The target was the dinitrogenase iron-molybdenum cofactor biosynthesis domain-containing protein from a Candidatus Bathyarchaeota archaeon.

Target sequence: MRNMENSFSASGYGRGSGYGRRRGGMPPGAPPMPYPPQPMQPPKIPTGTFKVAIACEGNGGLDDVVSPRFGRCPAFTIVTIENRAVKNVEVMPNQAVYAARGAGIAAVQALASRGVNIIAAGRFGPWASSASAQFGIQLLIVPPGMRVRDAINAHILARR

Starting binder sequence: NLDELRAEFRSLREQAERAIRELERDVDDFVADAERFFGSSDGVTEAEARRLRRELGYILDTIDDIDMLVLMMLIVDQEIREAQ

A model of the two together, with the target as the first chain:
Amino acid sequence: MRNMENSFSASGYGRGSGYGRRRGGMPPGAPPMPYPPQPMQPPKIPTGTFKVAIACEGNGGLDDVVSPRFGRCPAFTIVTIENRAVKNVEVMPNQAVYAARGAGIAAVQALASRGVNIIAAGRFGPWASSASAQFGIQLLIVPPGMRVRDAINAHILARR
Amino acid sequence: NLDELRAEFRSLREQAERAIRELERDVDDFVADAERFFGSSDGVTEAEARRLRRELGYILDTIDDIDMLVLMMLIVDQEIREAQ
């Protein structure tokens, strides 16, 4: 299934450091230009040890379900993968769930501080995609409602 | 070049149009839930209030997404005008 986030990173969208600086008409105090978002491709699965964060609809865990949207899910299940096996499972409540603005950016920053390499959810907006690219975090789109353990098996452990 | 800029503008416009339709759905969902929760005889429960706040949060996220896309469209449009 495709969503609008898959098309956000079109080649013309840009890596141009010149956005904003070379274009007239921006008022003083304009927000900084976002970094280019990651392409919405299946992630390249790292070798060795890595962490996957799965956006969850409930309080987290392998039996929870994947959230349809990333930034305001109640919790993340953070899974450490080593040698193609689940080594560790931890739950991180999402402190950004009730933020007025910037929930996706805040959530990405929190997951980056936990050493997360891949984030999985049903959908990501362009601000979250831009933040994840800034931290080198890959994004994985997974059908919402899938069990967390099934998503890991199908999209992380089964992929070669 | 000018053809690439025009293609970029069209892509951004399409993304913005989709986000606007998503905003409409997000607002419709919020209103429907609010009408249902406020229609109960005992008022809104804590769980219902948390759900409304999360849904409102997604409305705000979609607004921020549209704002980013429109800003990008304005920048690309200016580049197109300067290249003509």

All structures and binding outcomes described here were predicted by computation, not measured.

Trial 1 made the substitutions Y58A and L60V in helix 2 of the starting binder, the initial baseline. Y58 had rested against target R69 and R72, with a backbone hydrogen bond to R69, and L60 had touched target R101. Placed in the baseline, the pair appeared unfavorable to predicted binding and was dropped. The variant could not be positioned reliably on the target. The smaller side chains probably gave up useful contact with the arginines, although their effects were not separated.

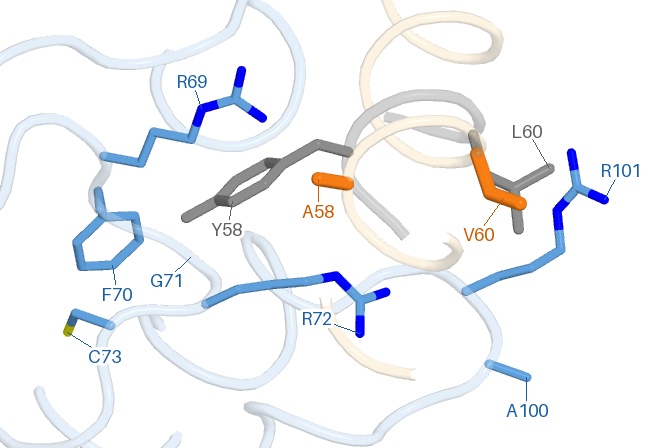
Y58A and L60V near target R69, R72 and R101, with old side chains in gray, new ones in orange and target residues in blue. Dashes in these pictures mark polar contacts in a single prediction; the text goes by what most predictions agree on, which may be fewer bonds.

Trial 2 combined E22V in helix 1 with R53W in helix 2. E22 had formed salt bridges with target R69 and R123, while R53 had lain against target Y98 and hydrogen-bonded to its backbone. With both substitutions, the binder was predicted to bind about as before, and neither was kept. It adopted a different pose, with V22 against target Y35 and P36 and W53 grazing target E57. New nonpolar contacts may have offset the lost polar ones.

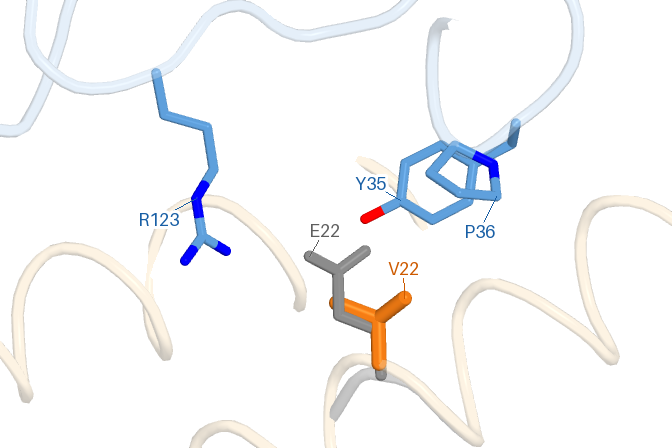
E22V with target Y35, P36 and R123, the old binder superimposed on the new pose.

Trial 3 introduced Q15H in helix 1 and G57P in helix 2. Q15 had no consistent target contact, whereas G57 had a backbone hydrogen bond to target R72. The predicted consequence was weakened binding, so the baseline stood. No dependable bound arrangement emerged. Proline lacks an amide hydrogen and tends to distort helices, making it the likelier cause, though it was not tested alone.

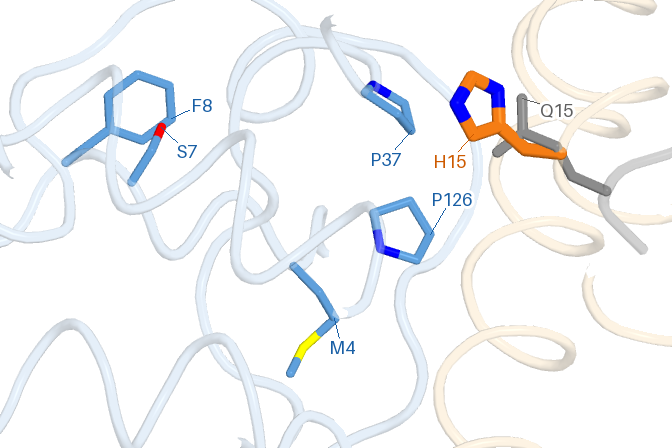
Q15H with target M4, S7, F8, P37 and P126.

Trial 4 tested L69Y, at a helix 2 position that had made no lasting contact with the target. The substitution appeared favorable to predicted binding and entered the baseline. The binder shifted, and its new tyrosine lay against target P126. Aromatic rings pair well with proline rings, and tyrosine plausibly reached a surface that leucine could not.

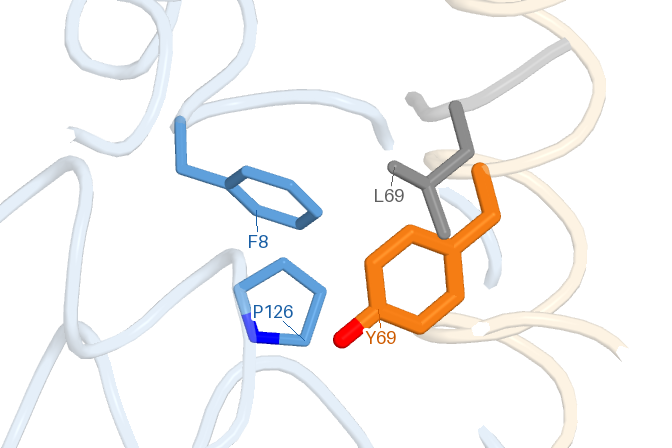
L69Y with target F8 and P126.

Trial 5 made E79M near the end of helix 2, where the glutamate had leaned against target R23 and formed a salt bridge with it. Carrying methionine, the binder was expected to bind much as before, and the baseline was retained. M79 found no regular partner, while binder M72 gained contact with target P36 as the pose shifted. The salt bridge was apparently dispensable, or its loss was compensated.

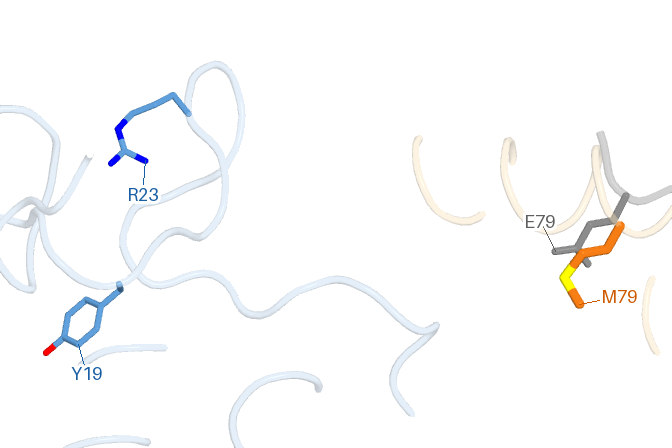
E79M with target Y19 and R23.

Trial 6 placed D26I in helix 1, replacing an aspartate that had formed a salt bridge with target R69. The computed consequence was greatly weakened binding, and the substitution was discarded. I26 still touched target R69, and binder R54 gained a salt bridge with target E57 in a shifted pose. Isoleucine offers neither charge nor a side-chain hydrogen-bond acceptor, which suggested that the arginine needed a polar partner here.

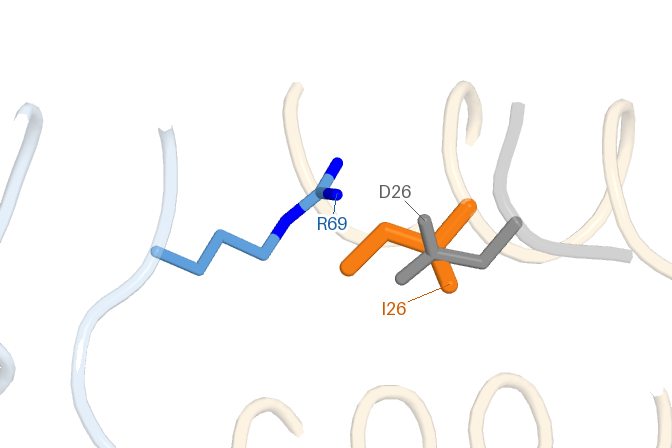
D26I with target R69.

Trial 7 examined E79Q, again replacing the glutamate paired with target R23. In the baseline, it seemed inconsequential for predicted binding and was not adopted. Like methionine, glutamine lost the contact, and binder M72 met target P36 after a shift. Similar results with polar and nonpolar replacements implied that little depended on the charge at this position.

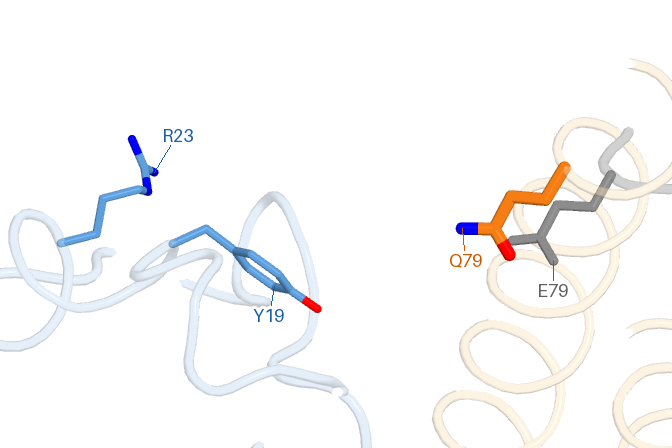
E79Q with target Y19 and R23.

Trial 8 paired R54S with L71E in helix 2. R54 had hydrogen-bonded to the backbone of target R72, and L71 had touched target M33. So modified, the binder was predicted to bind less readily, and the pair was rejected. Neither new residue engaged the target consistently. As the binder moved, its R53 and G57 lost their hydrogen bonds, its Y58 exchanged target R72 for P68, and its L60 and D61 reached target R72 and G71, respectively. Either shortening the arginine or putting a charge beside a methionine could have contributed to the decline.

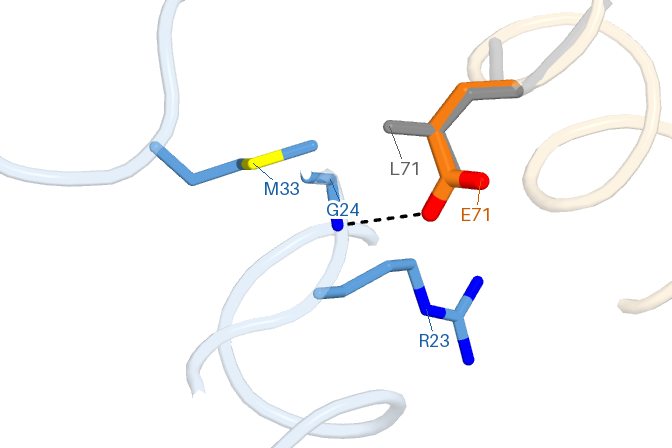
L71E with target R23, G24 and M33, the old binder superimposed on the new pose.

Trial 9 combined D64Y and E79V in helix 2. D64 had made a salt bridge with target R101 and a backbone hydrogen bond to target W127, and E79 had paired with target R23. The modelled result was weaker binding, leaving the baseline unchanged. In a shifted pose, Y64 lay against target R101 and W127 and kept the backbone bond, while V79 had no stable contact. Because position 79 had tolerated other replacements, loss of the acid at 64, among target arginines, was the more plausible explanation, though it was not isolated.

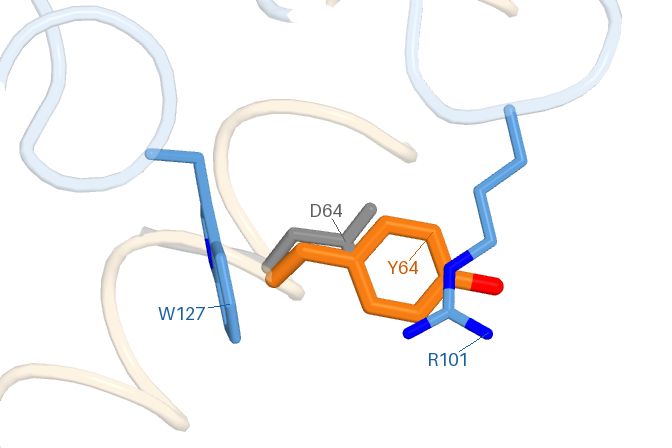
D64Y with target R101 and W127, the old binder superimposed on the new pose.

Trial 10 introduced L60M and Y69M in helix 2, where L60 had contacted target R101 and Y69 had contacted target P126. Together they appeared unfavorable to computed binding and were set aside. The binder took a different pose, with M60 against target R72 and M69 still on target P126. A flexible methionine may have matched the proline less well than a ring did, but the second substitution and the rearrangement left the cause uncertain.

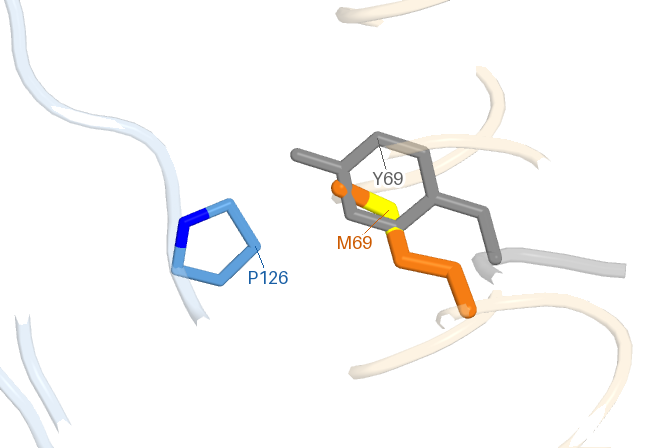
Y69M with target P126.

Trial 11 made T62S and M68Y in helix 2. T62 had hydrogen-bonded to target R69, and M68 had sat among target P34, P37, P126 and W127. With this pair, the binder was predicted to bind more readily, and it became the baseline. Y68 kept those neighbors and added a hydrogen bond to the backbone of target Y35, while S62 showed no persistent contact. A shift also brought binder R53, L60 and L71 against target Y98, A100 and P34, respectively. Tyrosine plausibly suited the proline-rich, aromatic patch, but the gain could be assigned only to the pair.

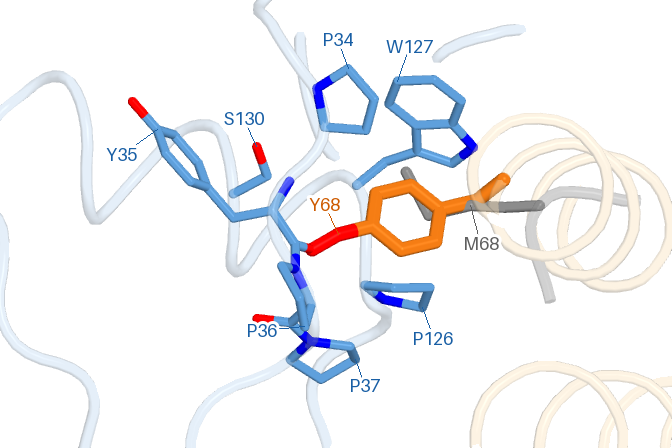
M68Y with target P34, Y35, P37, P126 and W127.

Trial 12 combined D26N in helix 1 with M72I in helix 2. D26 had held its salt bridge with target R69, and M72 had touched target P34 and P36. The predicted consequence was preserved binding, and the pair was not carried forward. In a shifted pose, N26 hydrogen-bonded to target R69, and I72 contacted target P34, Y35 and P36. Set beside D26I, this suggested that a neutral hydrogen-bond acceptor could serve at position 26, unless M72I had masked a loss.

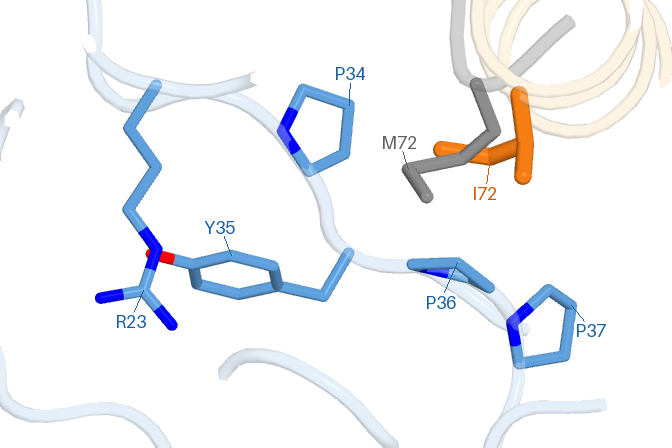
M72I with target P34, Y35, P36 and P37.

Trial 13 tested I75L, toward the end of helix 2, where isoleucine had only brushed target Y19. The substitution seemed to make little difference to predicted binding and was not retained. L75 had no sustained contact, although binder M72 reached target Y35 as the pose shifted. Exchanging similar side chains at the edge of the interface probably left little at stake.

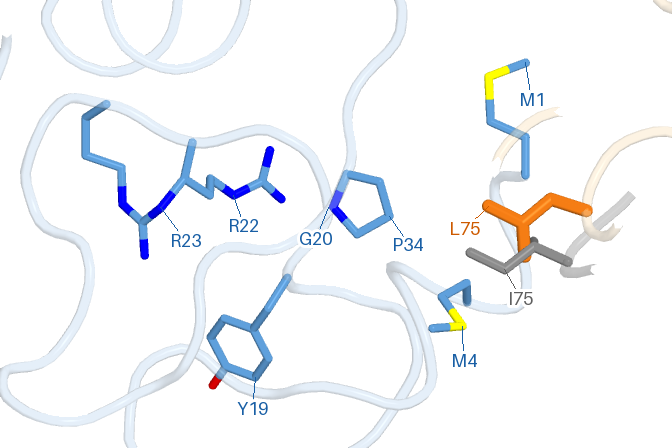
I75L with target Y19, R22, R23 and P34.

Trial 14 applied E79Q to the current baseline, in which E79 no longer had a regular target partner. The resulting binder was expected to bind as before, and the baseline was kept. The pose shifted, but Q79 also stayed unengaged, consistent with a position outside the working interface.

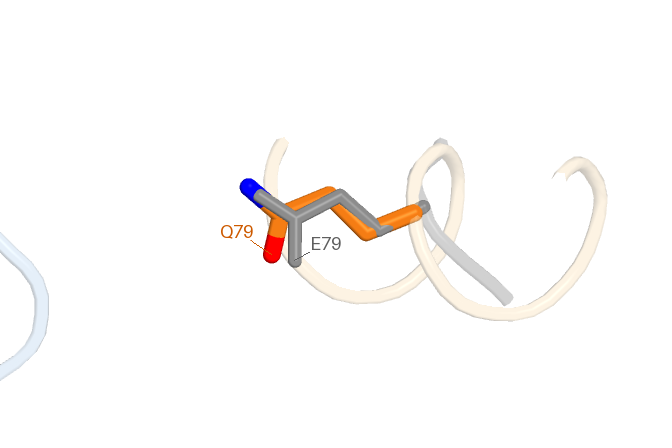
E79Q with the old binder superimposed on the new pose and no target residue near enough to be drawn.

Trial 15 introduced G57L and E79A in helix 2. G57 had made a backbone hydrogen bond to target R72, and E79 had lacked a lasting contact. The computed consequence was strengthened binding, and both substitutions joined the baseline. L57 settled against target V97 and Y98, while A79 remained unengaged. In the shifted pose, binder R53 hydrogen-bonded to target Y98, and binder Y58 left target R72, touching target P68 and hydrogen-bonding to target E57. Binder R54 lost its bond to the target R72 backbone, and binder L60 left target A100. Leucine probably covered nonpolar surface that glycine could not, although it was never tested without E79A.

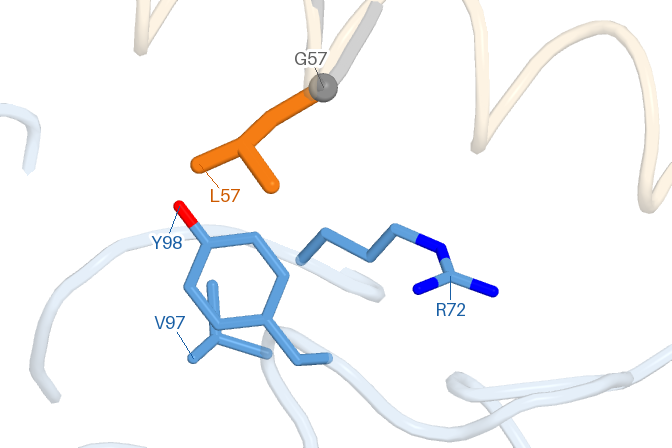
G57L with target R72, V97 and Y98, the old binder superimposed on the new pose.

Trial 16 paired E8L in helix 1 with E55D in helix 2, and neither glutamate had touched the target consistently. The pair appeared inconsequential for predicted binding and was not adopted. Neither replacement gained a partner. Binder R53 and L57 lost their contacts with target Y98, so the contacts did not readily explain the unchanged outcome.

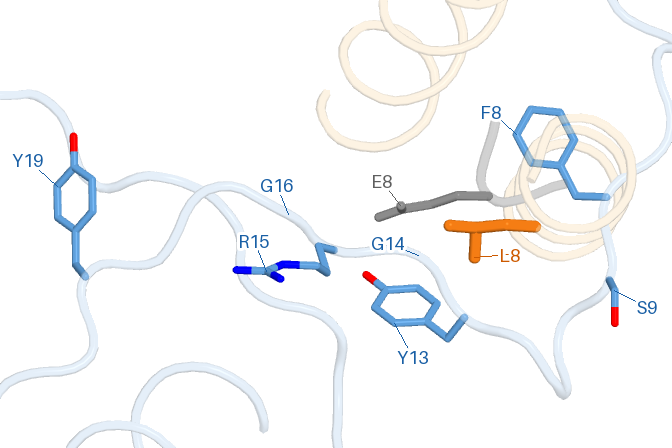
E8L with target F8, Y13, R15 and Y19.

The best design overall came from trial 15 and carried G57L, T62S, M68Y, L69Y and E79A. It was predicted to bind far better than the starting binder, and its interface was modelled with confidence.

Final binder sequence: NLDELRAEFRSLREQAERAIRELERDVDDFVADAERFFGSSDGVTEAEARRLRRELLYILDSIDDIDYYVLMMLIVDQAIREAQ

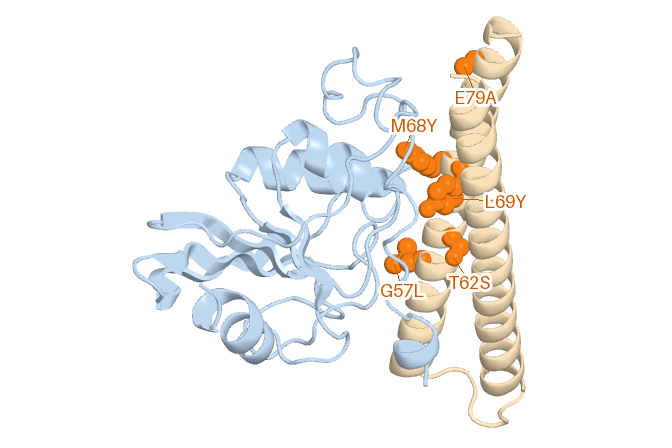
The whole final complex, with the target in pale blue, the binder in pale orange and side chains that differ from the start as orange spheres.

Overall, the predictions favored a binder that met the target's arginines with acidic or polar side chains. In the final model, binder E22 and D26 formed salt bridges with target R69, which also hydrogen-bonded to binder S62, a contact not evident when the serine was introduced. Binder D64 and D67 paired with target R72 and R101, respectively. Position 26 showed the clearest need for polarity, with asparagine tolerated in a paired substitution and isoleucine strongly disfavored.

Along helix 2, the predictions also favored substantial nonpolar and aromatic side chains: leucine at 57 against target V97 and Y98, tyrosine at 58 against target P68 and R69, leucine at 60 against target R72, tyrosine at 68 against target P126 and W127, and tyrosine at 69 against target P126. Only the benefit of binder Y69 was isolated. Binder R53 and R54 added polar contacts with target Y98 and E57, whereas single substitutions at 75 and 79 mattered little. On the less certain evidence of paired substitutions, the predictions favored avoiding proline within helix 2, smaller side chains at 58 and 60, methionines at 60 and 69, loss of the acid at 64, and serine at 54 together with glutamate at 71.